A minibinder against a Chloroflexota serine protease

The target is a serine protease from Chloroflexota, possibly one domain of a larger protein: MPNIIERVNRDMDRVIERVWESLVQIRNGFGAGAGTVWHPAGLIITNAHVLGAHGLTVTLRDGRTFPARVLAADRARDVAAIAVEASGLPTITLGDSRRLEPGQWVTAVGHPWGVTGAATAGIITGAGVALPEAPGLGREWIATDLHLRPGHSGGPLVDSEGRLVGINTIMAGPNVGLAIPAHVIVAFLQQALGSRAGVAPGSRAA

The starting binder has 78 residues: SDEEELRRLLEERRGEPSFLAGAARDFLEDGEPSPAEKRAFVRYLRAARDGSDEERRRSRAEAVDAVVRIAERRRRRR

Co-folded model of the target and the binder:
């Protein structure tokens, strides 16, 4: 099989391009972060620290810009849900963040507004509640060897098939990236907004 | 009543892909929505069915307000 490296690179490019369809830019008056479209009717997940003191503006992949409303935030877990008045949005596909293993390949995807390294790939170094890299007792995190950049906060951490396993949050040190596991985000949404809001797009409600 | 109307409207929209309708359905079970919050959801569902663009935007904003209030109460009970 000649050029297997070229085929792998093309497959990764297609995965990242699909993930970019569900990526939004968030401006908070002081700077910018990323968000991940969770529901086609304008439900977006981001970090709580991306929320500014004043109005949020969301720019979609297609360039349309909307004011956003904060629906709920959990600052201890650094996760927030916001809403925009848009419909038919491409959404992220959920992966299984409870089955992550050290060494598993992942890509952090950020907003595409000219930031070098908006997509960066590496591996899971750990996942769970007792990570030496992670702050906070009793909170679940994903640790990676990724070098996260400002464009990654609030954006998706995806597996090799482009499925969401977490939301990128902070760089805990040189080549130590932290993300909030997707199952933590599902639980946050269920608690804050009800079971239907926490269900992956295209899944039937229980 | 507003509760009876809300249940009827949600039954008409079973399976509709709207996170606000989904939240309203779940909140009736365990969110203890206020009378004003139930009215906001009723107006939202009616406007989504057959409202003008302006009515849909306004009622959606009111439904979002209701969700925010209920979500905040649920967070405090945690």
């Amino acid at each position: 099989m000649p050029n297997i490296i070229e085929r792998v690179n093309r497959d990764m490019d297609r995965v990242i391009e699909r993930v970019w369809e569900s990526l939004v830019q968030i401006r908070n008056g002081f700077g910018a972060g990323a968000g991940t479209v969770w529901h086609p009717a304008g439900l977006i997940i981001t970090n709580a620290h991306v929320l500014g003191a004043h109005g949020l503006t969301v720019t979609l992949r297609d360039g349309r810009t909307f004011p956003a409303r904060v629906l709920a935030a959990d600052r201890a877990r650094d996760v927030a849900a916001i809403a925009v008045e848009a419909s038919g949005l491409p959404t992220i596909t959920l992966g299984d963040s409870r089955r992550l293993e050290p060494g598993q390949w992942v890509t952090a995807v950020g907003h595409p507004w000219g930031v070098t390294g908006a997509a960066t790939a590496g591996i899971i170094t750990g996942a769970g509640v007792a990570l030496p890299e992670a702050p906070g007792l009793g909170r679940e995190w994903i640790a990676t060897d990724l070098h996260l950049r400002p464009g990654h906060s609030g954006g998706p951490l995806v597996d090799s098939e482009g499925r969401l396993v977490g939301i990128n949050t902070i760089m805990a040190g040189p080549n130590v990236g932290l993300a909030i596991p997707a199952h933590v985000i599902v639980a946050f949404l269920q608690q804050a907004l009800g079971s239907r809001a926490g269900v992956a797009p295209g899944s039937r409600a229980a | 009543s507003d509760e009876e109307e809300l249940r009827r409207l949600l039954e008409e929209r079973r399976g509709e892909p709207s996170f606000l309708a989904g939240a309203a359905r779940d909140f009736l079970e365990d969110g203890e929505p206020s009378p004003a919050e139930k009215r906001a959801f009723v107006r939202y569902l009616r406007a989504a069915r057959d409202g003008s663009d302006e009515e849909r935007r306004r009622s959606r904003a009111e439904a979002v307000d209701a969700v925010v209030r209920i979500a905040e109460r649920r967070r405090r009970r945690r």

The site combines a strand surface, including the target's H39, L43, R69 and L71, with a helix ending at L193 and the loop beyond it. From the binder's second helix, F19 rests on target H39, A41, L43 and L71, D26 hydrogen bonds to the backbone of S195 and R196, and F27 leans on L193. From its fourth helix, R60 hydrogen bonds to the backbone of target A41 and V84, and D65 forms a salt bridge with R69.

All structures and binding effects here come from computation, not measurement. Mutations are in the binder, and each variant is built on the best design so far, the baseline.

The variant R57K+R74M is predicted to bind much more loosely than the starting design. R57 lies against target E85, and R74 hydrogen bonds to the backbone of Q190 and Q191. Lysine keeps the charge, whereas methionine cannot donate those side-chain bonds. No reliable pose emerges, and neither mutation can be blamed separately.

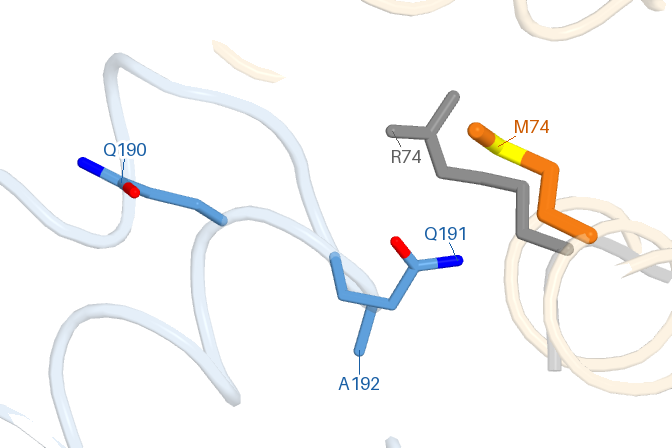
R74M overlaid on the baseline pose near target Q190, Q191 and A192, with the old side chain gray, the new one orange and target residues blue. Throughout, dashed lines are the polar contacts of just the one model drawn; the text counts only contacts that most of the models share.

On this prediction, R25W would make binding much stronger. R25 puts a positive charge beside target R196, and tryptophan packs against that arginine instead, plausibly trading repulsion for an aromatic face well suited to a cation. Elsewhere, binder R78 gains a hydrogen bond to Q191, while F19 loses its backbone bond to H39. R25W becomes the baseline.

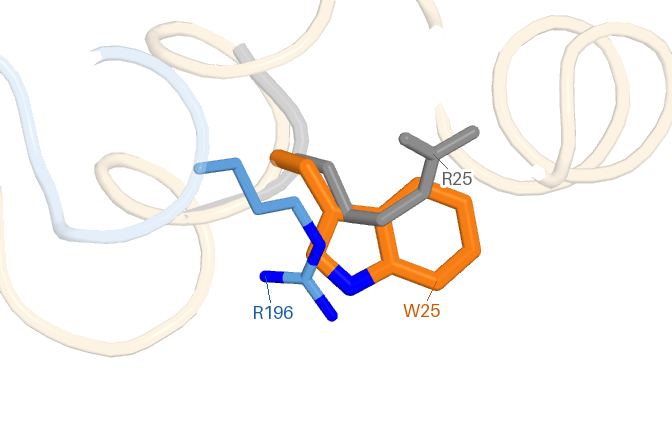
R25W beside target R196.

Here A21L sharply lowers predicted binding. A21, in the second helix, has no persistent target contact, and the leucine variant cannot be placed with confidence. The contacts do not explain this, though extra bulk might disturb the binder's own packing.

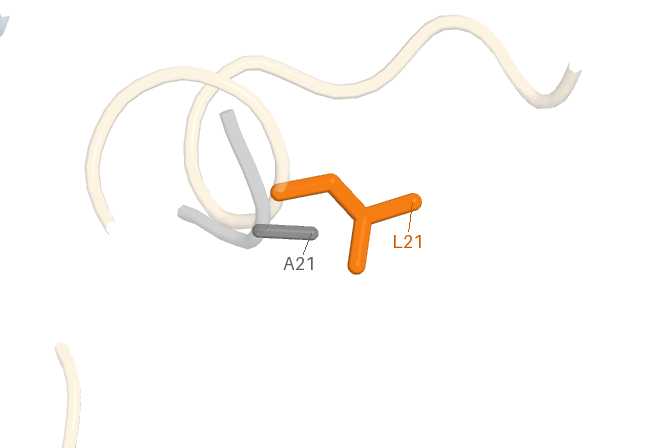
A21L overlaid on the baseline pose, with no target residue close enough to draw.

For A23R+R74E, the computed consequence is a large loss, with no dependable pose. A23 only grazes target L193, so arginine may be too large there. Glutamate at 74 cannot donate the hydrogen bond that arginine makes to the Q191 backbone. Either could be responsible.

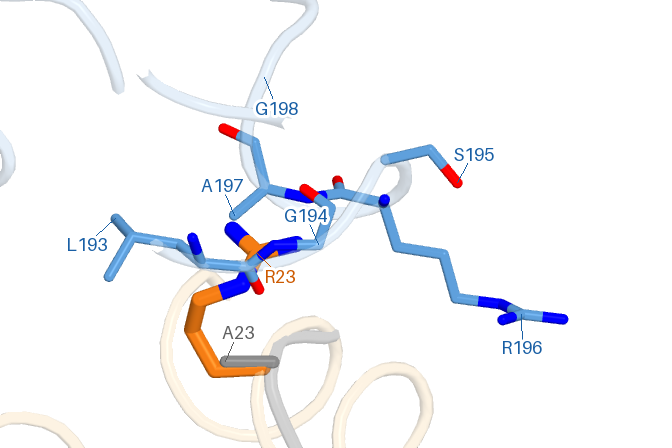
A23R overlaid on the baseline pose, alongside target L193 through G198.

Versus the baseline, S18N is predicted to bind worse. S18, in the loop before the second helix, just brushes target H39. With asparagine, both residue 18 and F19 make backbone hydrogen bonds to H39, while R78 loses its bond to Q191. Added hydrogen bonds evidently do not guarantee a better complex.

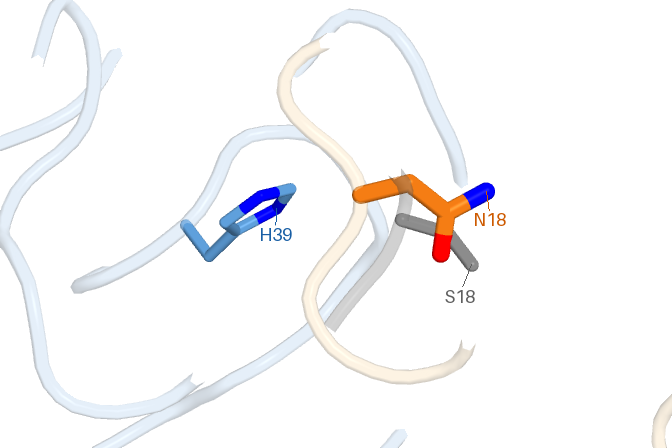
S18N beside target H39.

F19M is modelled as binding far more loosely, without a convincing pose. In the baseline, F19 sits among target H39, A41, G42, L43, L71, A83 and A197. Methionine is also hydrophobic, so I infer that this largely nonpolar pocket needs the breadth and rigidity of the ring.

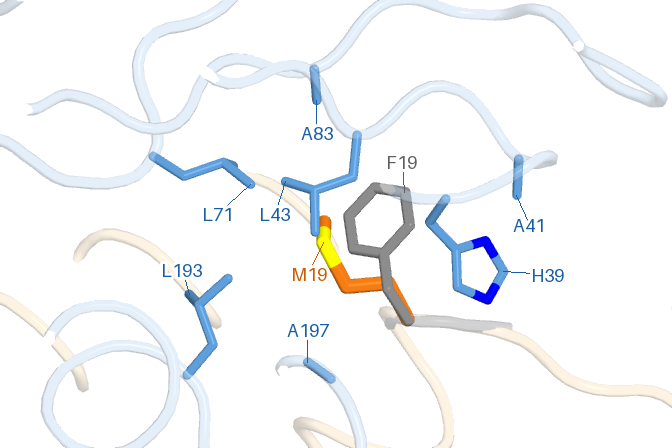
F19M overlaid on the baseline pose, among target residues including H39, L43, L71 and A83.

G22P would make predicted binding much weaker. G22 makes only glancing contact with target R196, and the variant has no trustworthy pose. Proline adds bulk and removes a backbone hydrogen-bond donor, which could distort the helix carrying F19, W25 and D26.

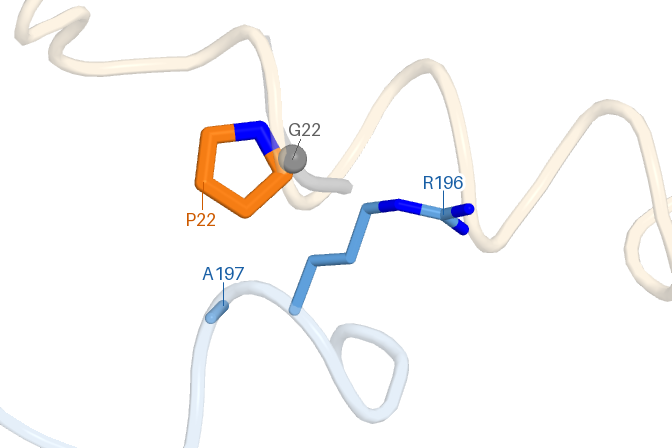
G22P overlaid on the baseline pose near target R196 and A197.

F19L+R78Q greatly lowers computed binding, and the complex becomes uncertain. Leucine replaces the ring in the pocket with a smaller, branched group, while glutamine replaces the terminal arginine that packs against and hydrogen bonds to target Q191. The result agrees with F19M, although it does not isolate position 19.

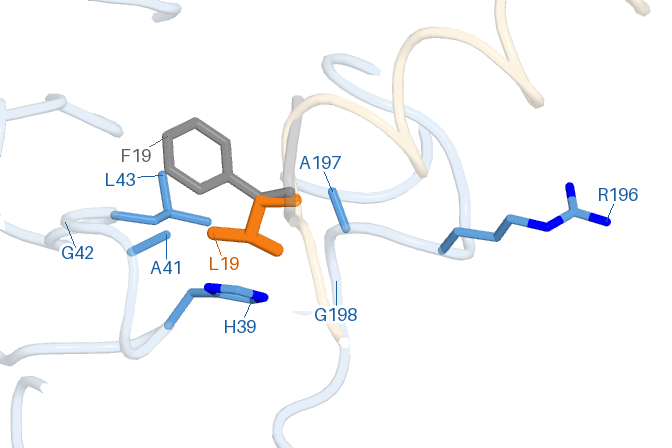
F19L overlaid on the baseline pose, with target residues including H39, A41, L43 and A197.

With F19M+W25R, the predicted effect is a large loss, again with no secure placement. The pair removes the pocket ring and returns a positive charge to the neighborhood of target R196. Both substitutions are already disfavored individually.

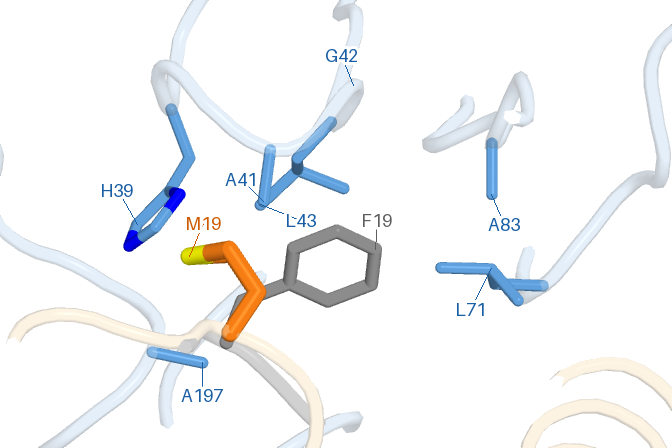
F19M from this pair, overlaid on the baseline pose among target residues including H39, L43 and L71.

Against the baseline, S18R is expected to bind far worse. A long, charged side chain replaces the serine at the edge of target H39, and no firm pose results. Together with S18N, this suggests that the position favors something small.

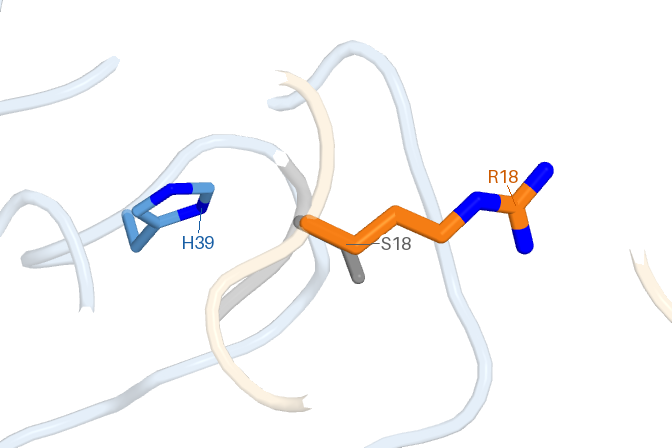
S18R beside target H39.

R78H is predicted to bind about as tightly as the baseline. Histidine still packs against target Q191 but lacks arginine's hydrogen bond to it, so that bond seems to contribute little. The baseline keeps R78.

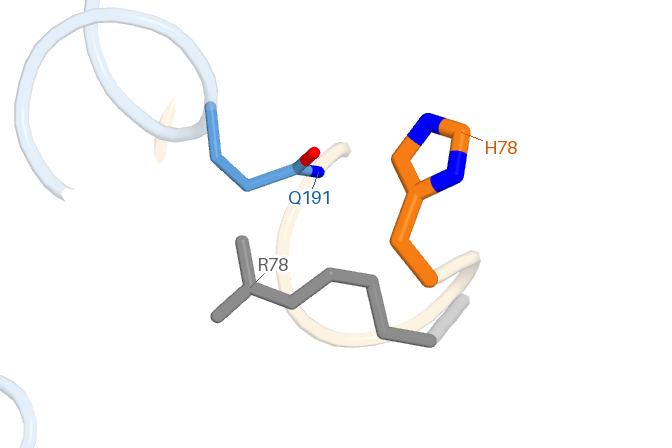
R78H beside target Q191.

On this prediction, S18Q would make binding much weaker, leaving the pose unresolved. Glutamine is neutral, so arginine's charge cannot be the whole story beside target H39. Size fits all three substitutions: asparagine costs something, and the longer side chains cost much more.

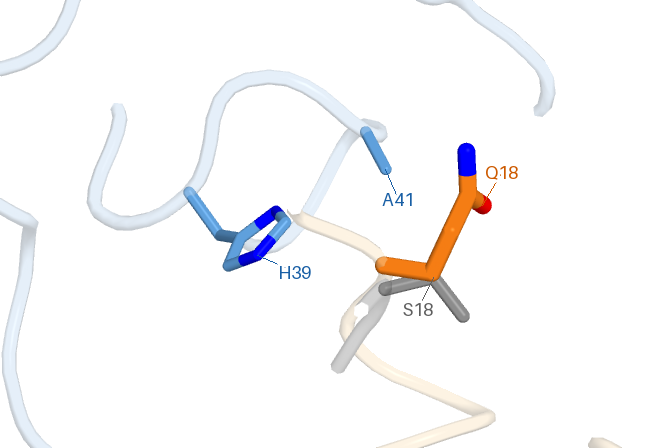
S18Q overlaid on the baseline pose near target H39 and A41.

Here F19S+R78T lowers modelled binding steeply and gives no credible pose. Serine would leave the nonpolar pocket mostly empty, and threonine may not reach target Q191. Since position 78 tolerates histidine, I suspect F19S, but the pair cannot settle that.

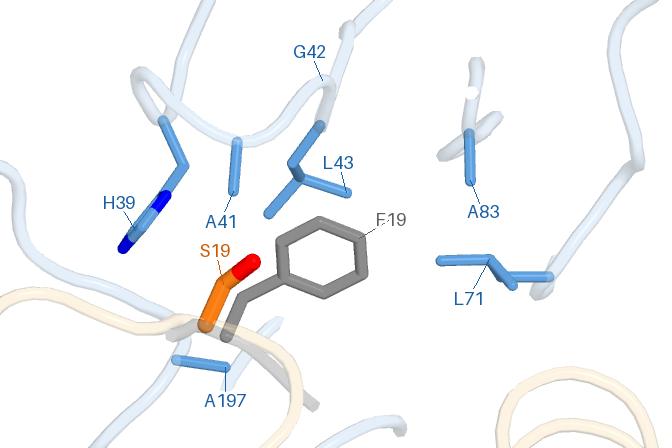
F19S overlaid on the baseline pose, among target residues including H39, L43, L71 and A83.

For D26W, the computed consequence is a large loss. In the baseline, D26 packs against target G194 and R196, hydrogen bonds to the backbone of S195 and R196, and forms a salt bridge with R196. Tryptophan cannot stand in for that carboxylate, which probably explains why no reliable pose is found. An aromatic suits position 25, but not its neighbor.

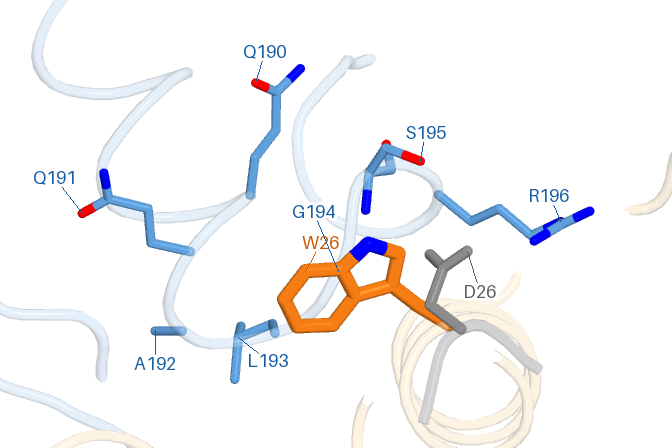
D26W overlaid on the baseline pose, alongside target Q190 through R196.

Versus the baseline, F27M+E29Y is predicted to bind far worse, with its position on the target in doubt. F27 packs against target L193, while E29 has no steady contact. Losing the ring, or an acid on the helix facing R196, could each matter, and the two effects cannot be separated.

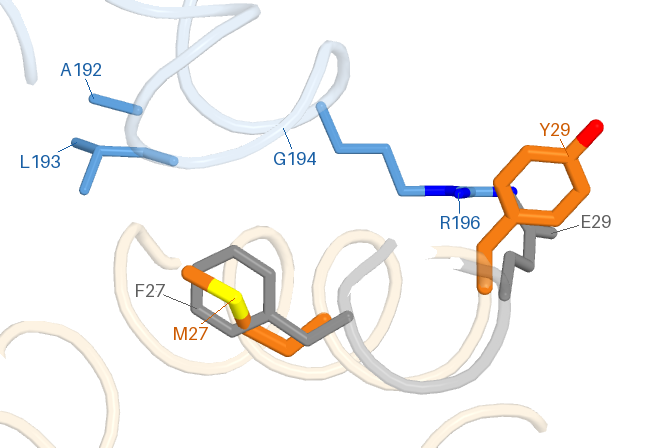
F27M+E29Y overlaid on the baseline pose near target A192, L193, G194 and R196.

P33L+V68A is predicted to bind more tightly. Loop position 33 makes no lasting target contact as either proline or leucine. Alanine at 68 still packs against target L71, as valine does, while binder V67 gains contact with L71 and V64 with A83. The smaller side chain may let the fourth helix settle closer, although P33L could contribute indirectly. Both mutations are carried forward.

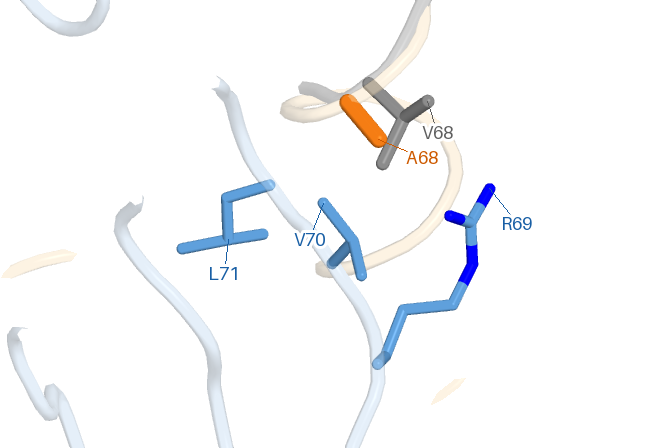
V68A beside target R69, V70 and L71.

The best design is therefore R25W+P33L+V68A, with a confidently modelled interface and predicted binding far better than at the start: SDEEELRRLLEERRGEPSFLAGAAWDFLEDGELSPAEKRAFVRYLRAARDGSDEERRRSRAEAVDAVARIAERRRRRR

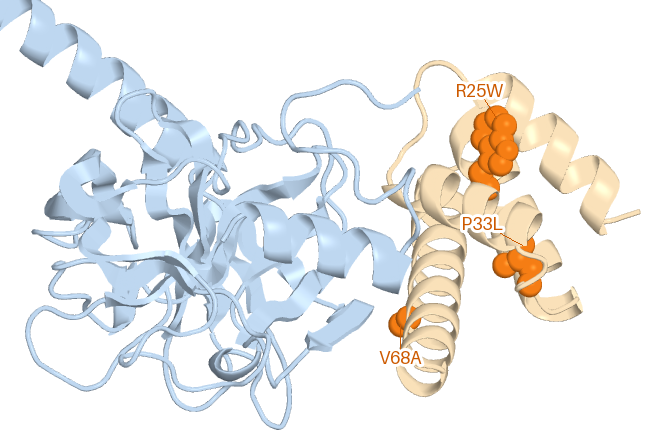
The whole final complex, with the target pale blue, the binder pale orange and side chains that differ from the start as orange spheres.

For this target, the predictions favor phenylalanine at binder position 19, in the pocket formed by H39, A41, G42, L43 and A197. Around target R196 they favor an aromatic at 25 and a carboxylate at 26 that also accepts hydrogen bonds from the loop backbone. In the final model, E29 adds a salt bridge to R196, and F27 covers L193.

Along the fourth helix, the favored design presents compact nonpolar side chains, V64, V67 and A68, to the target's R69, L71 and A83 surface. Binder R60 and R74 hydrogen bond to target backbone, and D65 pairs with R69, although none of these three is tested alone. Position 78 appears more forgiving.

The predictions argue against giving up the ring at 19 or the acid at 26, placing positive charge at 25, enlarging the side chains at 18 or 21, and putting proline at 22.